# Tuning a minibinder against an SgcJ/EcaC family oxidoreductase

Our target is a bacterial SgcJ/EcaC family oxidoreductase.

Target sequence: MSANTDLVDAFVEAWAAKDVERIMGFFAPDAVYTNMPIDPPNEGLEAIRKTIEGFVGMAQRIEFVVKHTTENANGVVMNERIDRFLVGDKWAEAPVMGVFEIEGGRIKAWRDYFDLAAFQASMA

Starting binder: GKKISAKMKLFILYIDVQRPNIDDEEFMDLLEDALSENEDLEEPVATLLKVNPDSTKKVLERAAKSDGPNADLARRLLARI

Here is the predicted structure of the unmutated complex.
Amino acid sequence: MSANTDLVDAFVEAWAAKDVERIMGFFAPDAVYTNMPIDPPNEGLEAIRKTIEGFVGMAQRIEFVVKHTTENANGVVMNERIDRFLVGDKWAEAPVMGVFEIEGGRIKAWRDYFDLAAFQASMA
Amino acid sequence: GKKISAKMKLFILYIDVQRPNIDDEEFMDLLEDALSENEDLEEPVATLLKVNPDSTKKVLERAAKSDGPNADLARRLLARI
């Protein structure tokens, strides 16, 4: 376990708490958050907050179930997750591979790679 | 069956509006369909009003004039803007 992987684990817990202010506190001021299949990127705290508020506002519960976490020699954290959103009485979910570039104890870049069609199919 | 809850329809719309070229007609049709359900939709509809205000507002204006289950919600949300 490293400081960077501990930071990403705490970030996942902030999402589970649906705590927008706590989630936002993890980002560098010029951070970029990208949901890769959806594009465009969320550049900067204002755009990131809008996207975070959207997911939090739509789901009754959020669970990012982490399966594996690794960190490379440059301090980049990668985790394999199942992201689950309780919407009404049904869970929408997708397998996700996340990449986190961390600078100064804050997330500078967050990229989530997933199959959008599979995510949409989980909603039927 | 294949019945998708109104809240899930709104989640689908939220995902769709993040894409660069949403279809306004498709958005408004699905939102109207979701608003035909008797379900507590305040938070997700308020979210859509923030992220896609023009098309959401048009649908709410129609709902506010109707006898549908979300006419009162539509009036309340429109009164805030």

However plausible they look, all the structures and binding effects here are computed predictions, not measurements.

## 1. Tyr14Phe

With Tyr14Phe, the predicted interaction is reinforced. On the binder's first helix, tyrosine hydrogen-bonds to the backbone of target Thr51. Phenylalanine gives up that bond but lies against Thr51, Gly54, Phe55 and Met58, suggesting that this largely nonpolar patch prefers a ring without the hydroxyl. We keep Phe14.

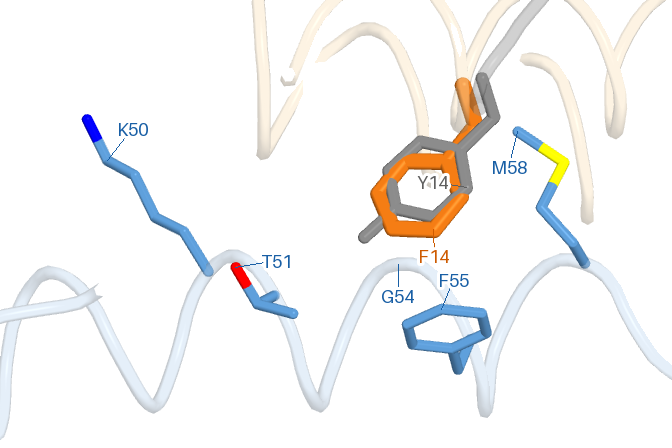
Tyr14Phe, with the old side chain gray, the new one orange, and target residues including Thr51, Phe55 and Met58 blue. In every panel, a dashed line is a polar contact in that particular model; the text goes by what most predictions agree on, which may be fewer bonds.

## 2. Phe14Trp, Asp16Gly and Lys50Val

Relative to the best design so far, Phe14Trp, Asp16Gly and Lys50Val together make the modelled interaction far weaker. Tryptophan still meets target Gly54, Phe55 and Met58, but loses Thr51. Glycine, like aspartate, only grazes target Gln120, and valine drops a faint contact with target Lys50 and Glu53. Glycine may loosen the helix, but we cannot single out one mutation.

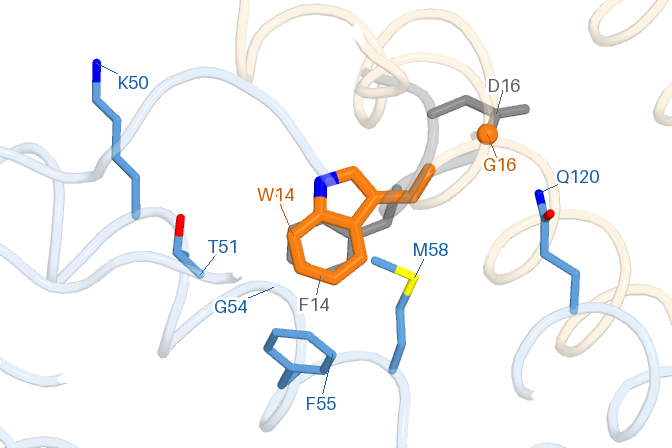
Phe14Trp and Asp16Gly with target Thr51, Phe55, Met58 and Gln120.

## 3. Phe14Leu

Introduced into this binder, Phe14Leu is predicted to impair binding. Leucine retains target Gly54, Phe55 and Met58 but no longer reaches Thr51. A broad aromatic ring probably covers this patch better, so Phe14 stays.

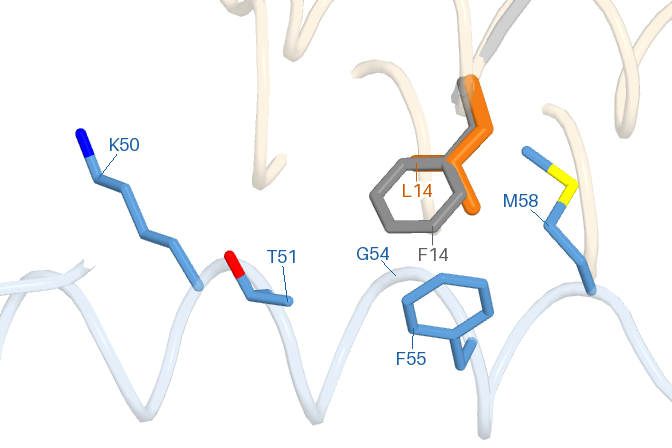
Phe14Leu with target Thr51, Gly54, Phe55 and Met58.

## 4. Asp16Glu

The sequence containing Asp16Glu is expected to bind about as tightly as before. The longer side chain turns a glancing contact with target Gln120 into a hydrogen bond, perhaps worth little where water competes. We keep Asp16.

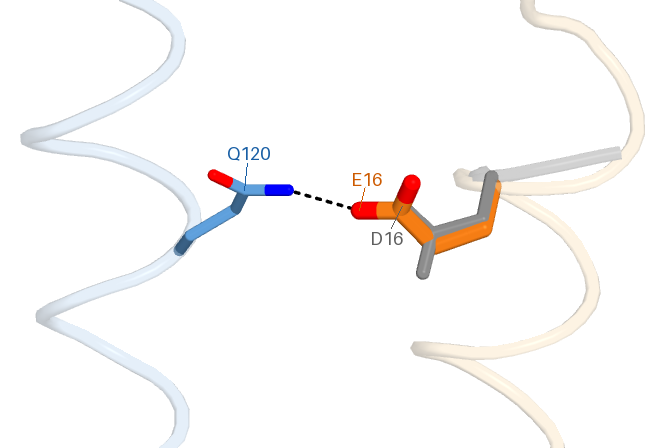
Asp16Glu with target Gln120.

## 5. Val51Glu

The binder bearing Val51Glu is predicted to engage the target far less tightly than the best design so far. Valine, on the third helix, only brushes target Lys50 and Gly54, and glutamate finds no lasting partner. Binder Pro44 also loses target Met58, and binder Thr47 loses target Gly54, so the charge may disturb how this helix sits.

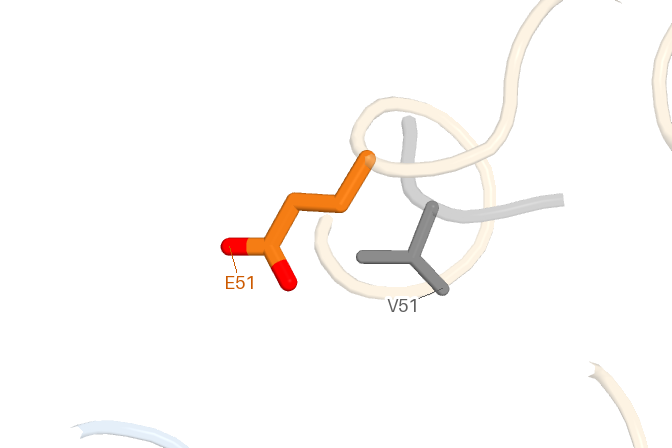
Val51Glu, with the old binder laid onto the new pose and no target residue near enough to draw.

## 6. Pro44Val

Now, Pro44Val versus the best design so far: the variant's computed binding is much weaker. Both residues touch target Met58 from the third helix, although binder Leu10 loses that same partner. Valine's branching near the backbone may fit poorly here, but the contacts don't explain so large a drop.

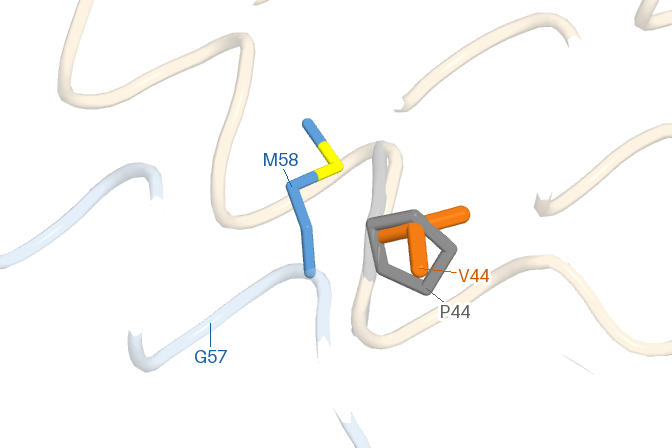
Pro44Val with target Gly57 and Met58.

## 7. Leu10Tyr

With Leu10Tyr, the predicted interaction is severely undermined. Leucine rests against target Met58 from the first helix, whereas tyrosine cannot be placed reliably. The ring may be too bulky, though that remains a guess.

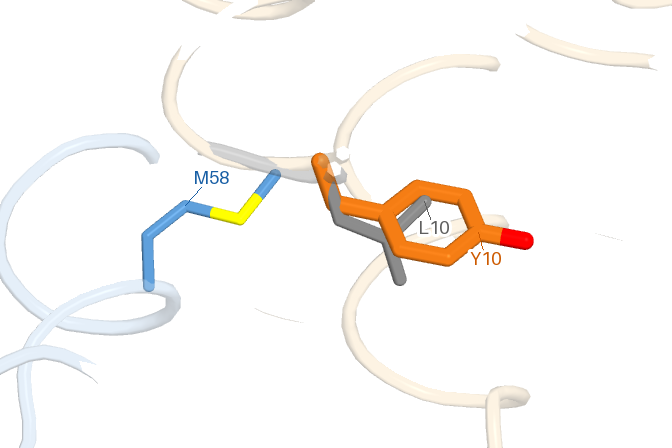
Leu10Tyr with target Met58.

## 8. Lys7Leu

Relative to the best design so far, Lys7Leu makes the modelled interaction weaker. Lysine reaches from the first helix to Gly88 in a target loop, while leucine merely skims Val87 and Gly88. A long, flexible, polar side chain seems to suit this edge.

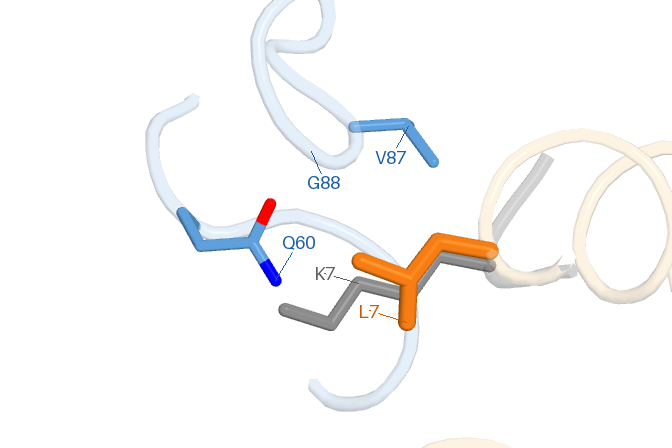
Lys7Leu with target Gln60, Val87 and Gly88.

## 9. Met8Val

Introduced into the first helix, Met8Val is predicted to impair binding. Methionine spans target Val87, Lys90 and Met123. Valine keeps the first two but loses Met123, presumably because it is too short to bridge them all.

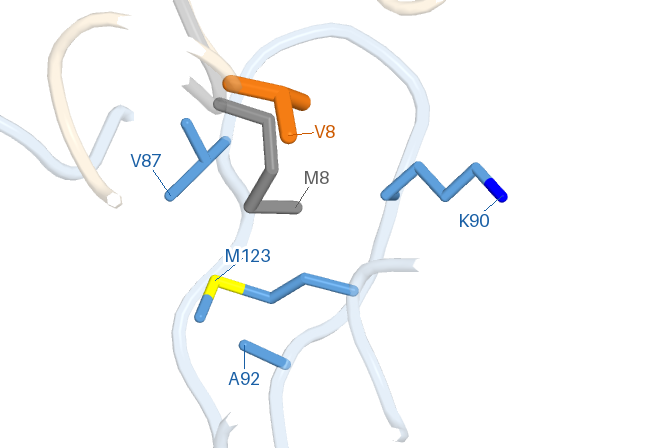
Met8Val with target Val87, Lys90, Ala92 and Met123.

## 10. Gln18Met

The sequence containing Gln18Met is expected to bind far more loosely. This first-helix position trades a hydrogen bond to target Thr51 for nonpolar contact with target Ile38 and Phe55. Extra hydrophobic contact apparently cannot replace the polar amide.

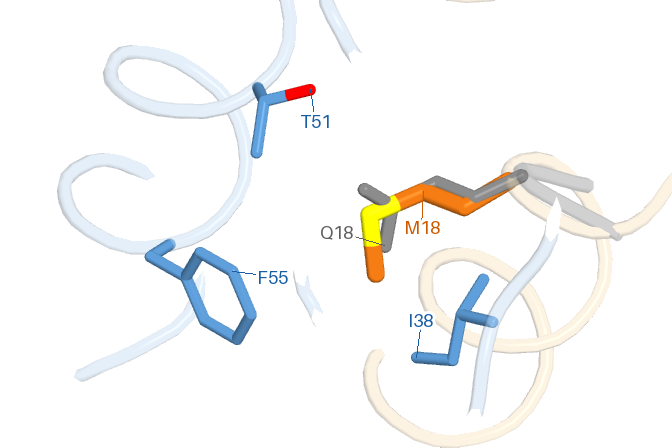
Gln18Met with target Ile38, Thr51 and Phe55.

## 11. Asp16Tyr

The binder bearing Asp16Tyr is predicted to engage the target about as tightly as the best design so far. Aspartate hardly reaches target Gln120, and tyrosine makes no persistent contact, so this side chain probably contributes little directly. Asp16 stays.

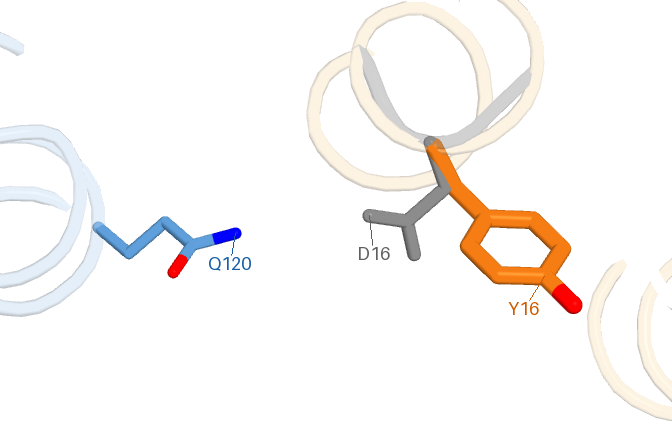
Asp16Tyr with target Gln120.

## 12. Pro44Met

So, Pro44Met versus the best design so far: their computed binding is about the same. Methionine preserves the contact with target Met58. Binder Leu10 loses Met58, just as with Pro44Val, so that loss alone is unlikely to explain valine's penalty. An unbranched chain may simply fit more easily. We still carry only Tyr14Phe.

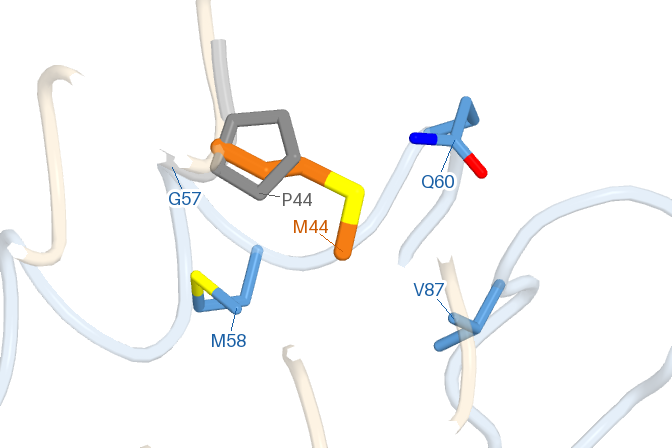
Pro44Met with target Gly57, Met58, Gln60 and Val87.

## 13. Thr47Val

With Thr47Val, the predicted interaction is reinforced. Both residues sit on the third helix against target Gly54, Gly57 and Met58. Swapping a hydroxyl for a methyl preserves the shape and probably suits that nonpolar surface better. Binder Lys50 also gains a salt bridge to target Glu53, and binder Ile15 meets target Phe119. We carry Val47 forward.

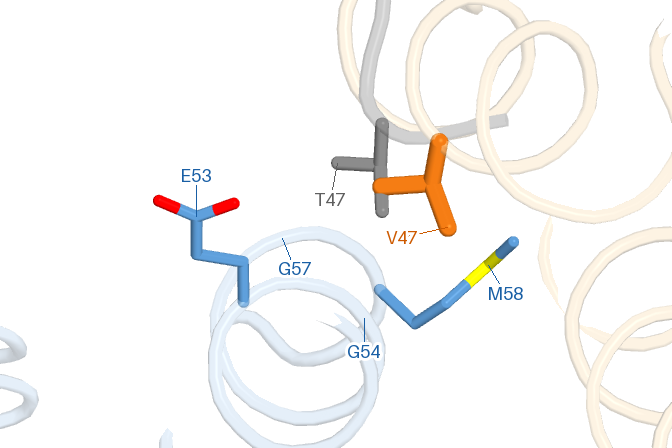
Thr47Val with target Glu53, Gly54, Gly57 and Met58.

## 14. Gln18Met alongside Val47

Relative to the best design so far, now containing Val47, Gln18Met makes the modelled interaction far weaker. Methionine again lies against target Ile38 and Phe55. Here glutamine has only faint contacts, including with target Thr51, so a lost hydrogen bond cannot be the whole explanation. We keep Gln18.

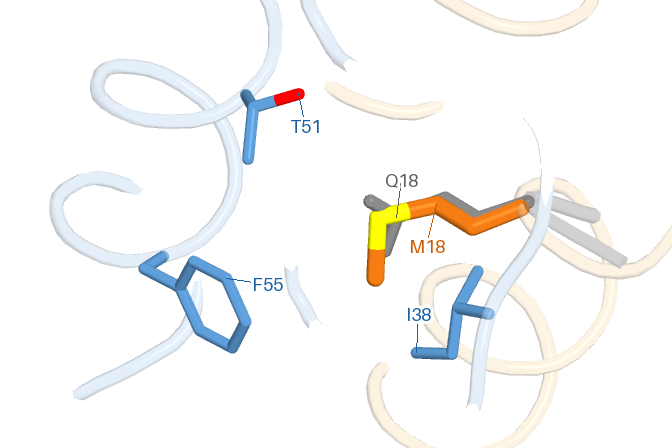
Gln18Met with target Ile38, Thr51 and Phe55.

## 15. Ile4Pro, Gln18Met and Phe27Ile

Introduced together, Ile4Pro, Gln18Met and Phe27Ile are predicted to impair binding severely. In the binder's opening loop, proline gives up target Ala124 and only grazes Met123. Position 27, on the second helix, has no stable target contact either way. Methionine once more meets target Ile38 and Phe55, and its earlier results make it the likeliest cause, though the others may contribute.

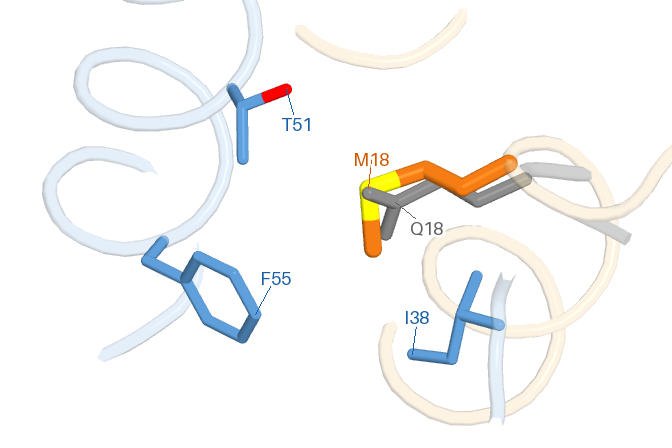
Gln18Met in this variant, with target Ile38, Thr51 and Phe55.

## 16. Phe14Trp, Ile15Leu and Pro20Gly

The sequence containing Phe14Trp, Ile15Leu and Pro20Gly is expected to bind more tightly. Tryptophan covers target Gly54, Phe55 and Met58, as phenylalanine does. Leucine keeps target Phe119 and exchanges Phe55 for Met123, while glycine, in a loop, drops a faint contact with target Asp39.

Elsewhere, binder Lys7 reaches target Gln60, and binder Gln18 hydrogen-bonds to target Thr51. We keep all three mutations without crediting any one, particularly since tryptophan also appears in the much poorer second variant.

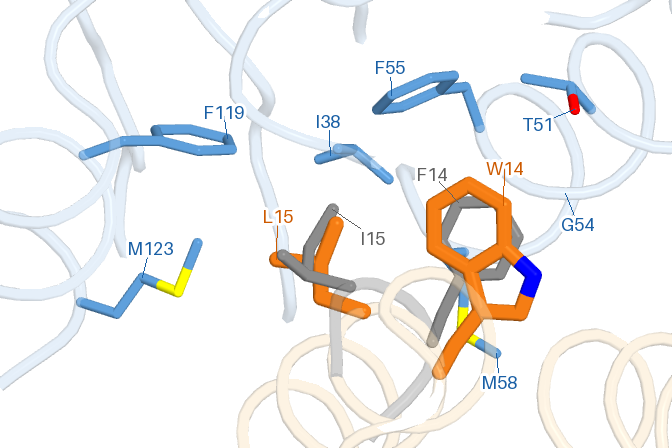
Phe14Trp and Ile15Leu with target Gly54, Phe55, Met58, Phe119 and Met123.

## 17. Ile4Pro

The binder bearing Ile4Pro is predicted to engage the target about as tightly as the best design so far. By now isoleucine only brushes target Met123 and Ala124, so proline's lack of contact probably costs little. Ile4 stays.

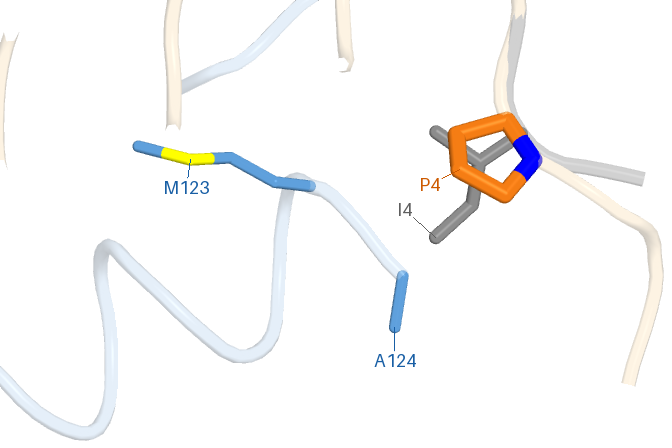
Ile4Pro with target Met123 and Ala124.

## What this target wants

The best design overall is variant 16, with far better predicted binding than the start. Its net mutations are Tyr14Trp, Ile15Leu, Pro20Gly and Thr47Val.

Final binder: GKKISAKMKLFILWLDVQRGNIDDEEFMDLLEDALSENEDLEEPVAVLLKVNPDSTKKVLERAAKSDGPNADLARRLLARI

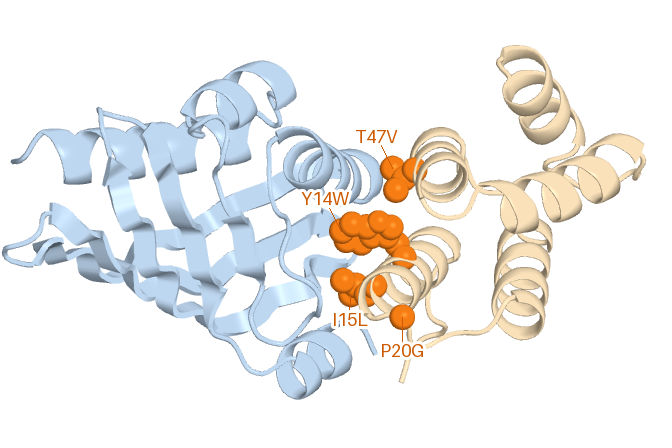
The final complex, with the target pale blue, the binder pale orange and side chains that differ from the start as orange spheres.

The predictions favor a hydrophobic face built from two binder helices. On the first, Phe11, never varied here, lies among target Phe55, Met58, Phe85, Val87, Phe119 and Met123. Around it, they favor a long methionine at binder position 8 and an aromatic ring without a hydroxyl at 14, while binder Ile12 and Leu15 cover target Met123. On the third helix, they favor a small nonpolar side chain at 47, facing target Gly54, Gly57 and Met58, with proline or methionine at 44.

At the binder's rim, the predictions favor keeping polar Lys7 and Gln18, while Lys50 pairs with target Glu53. Binder positions 4 and 16 tolerate the single mutations tried. The binder changes to avoid are leucine at 7 or 14, valine at 8 and, above all, tyrosine at 10, methionine at 18, valine at 44 and glutamate at 51.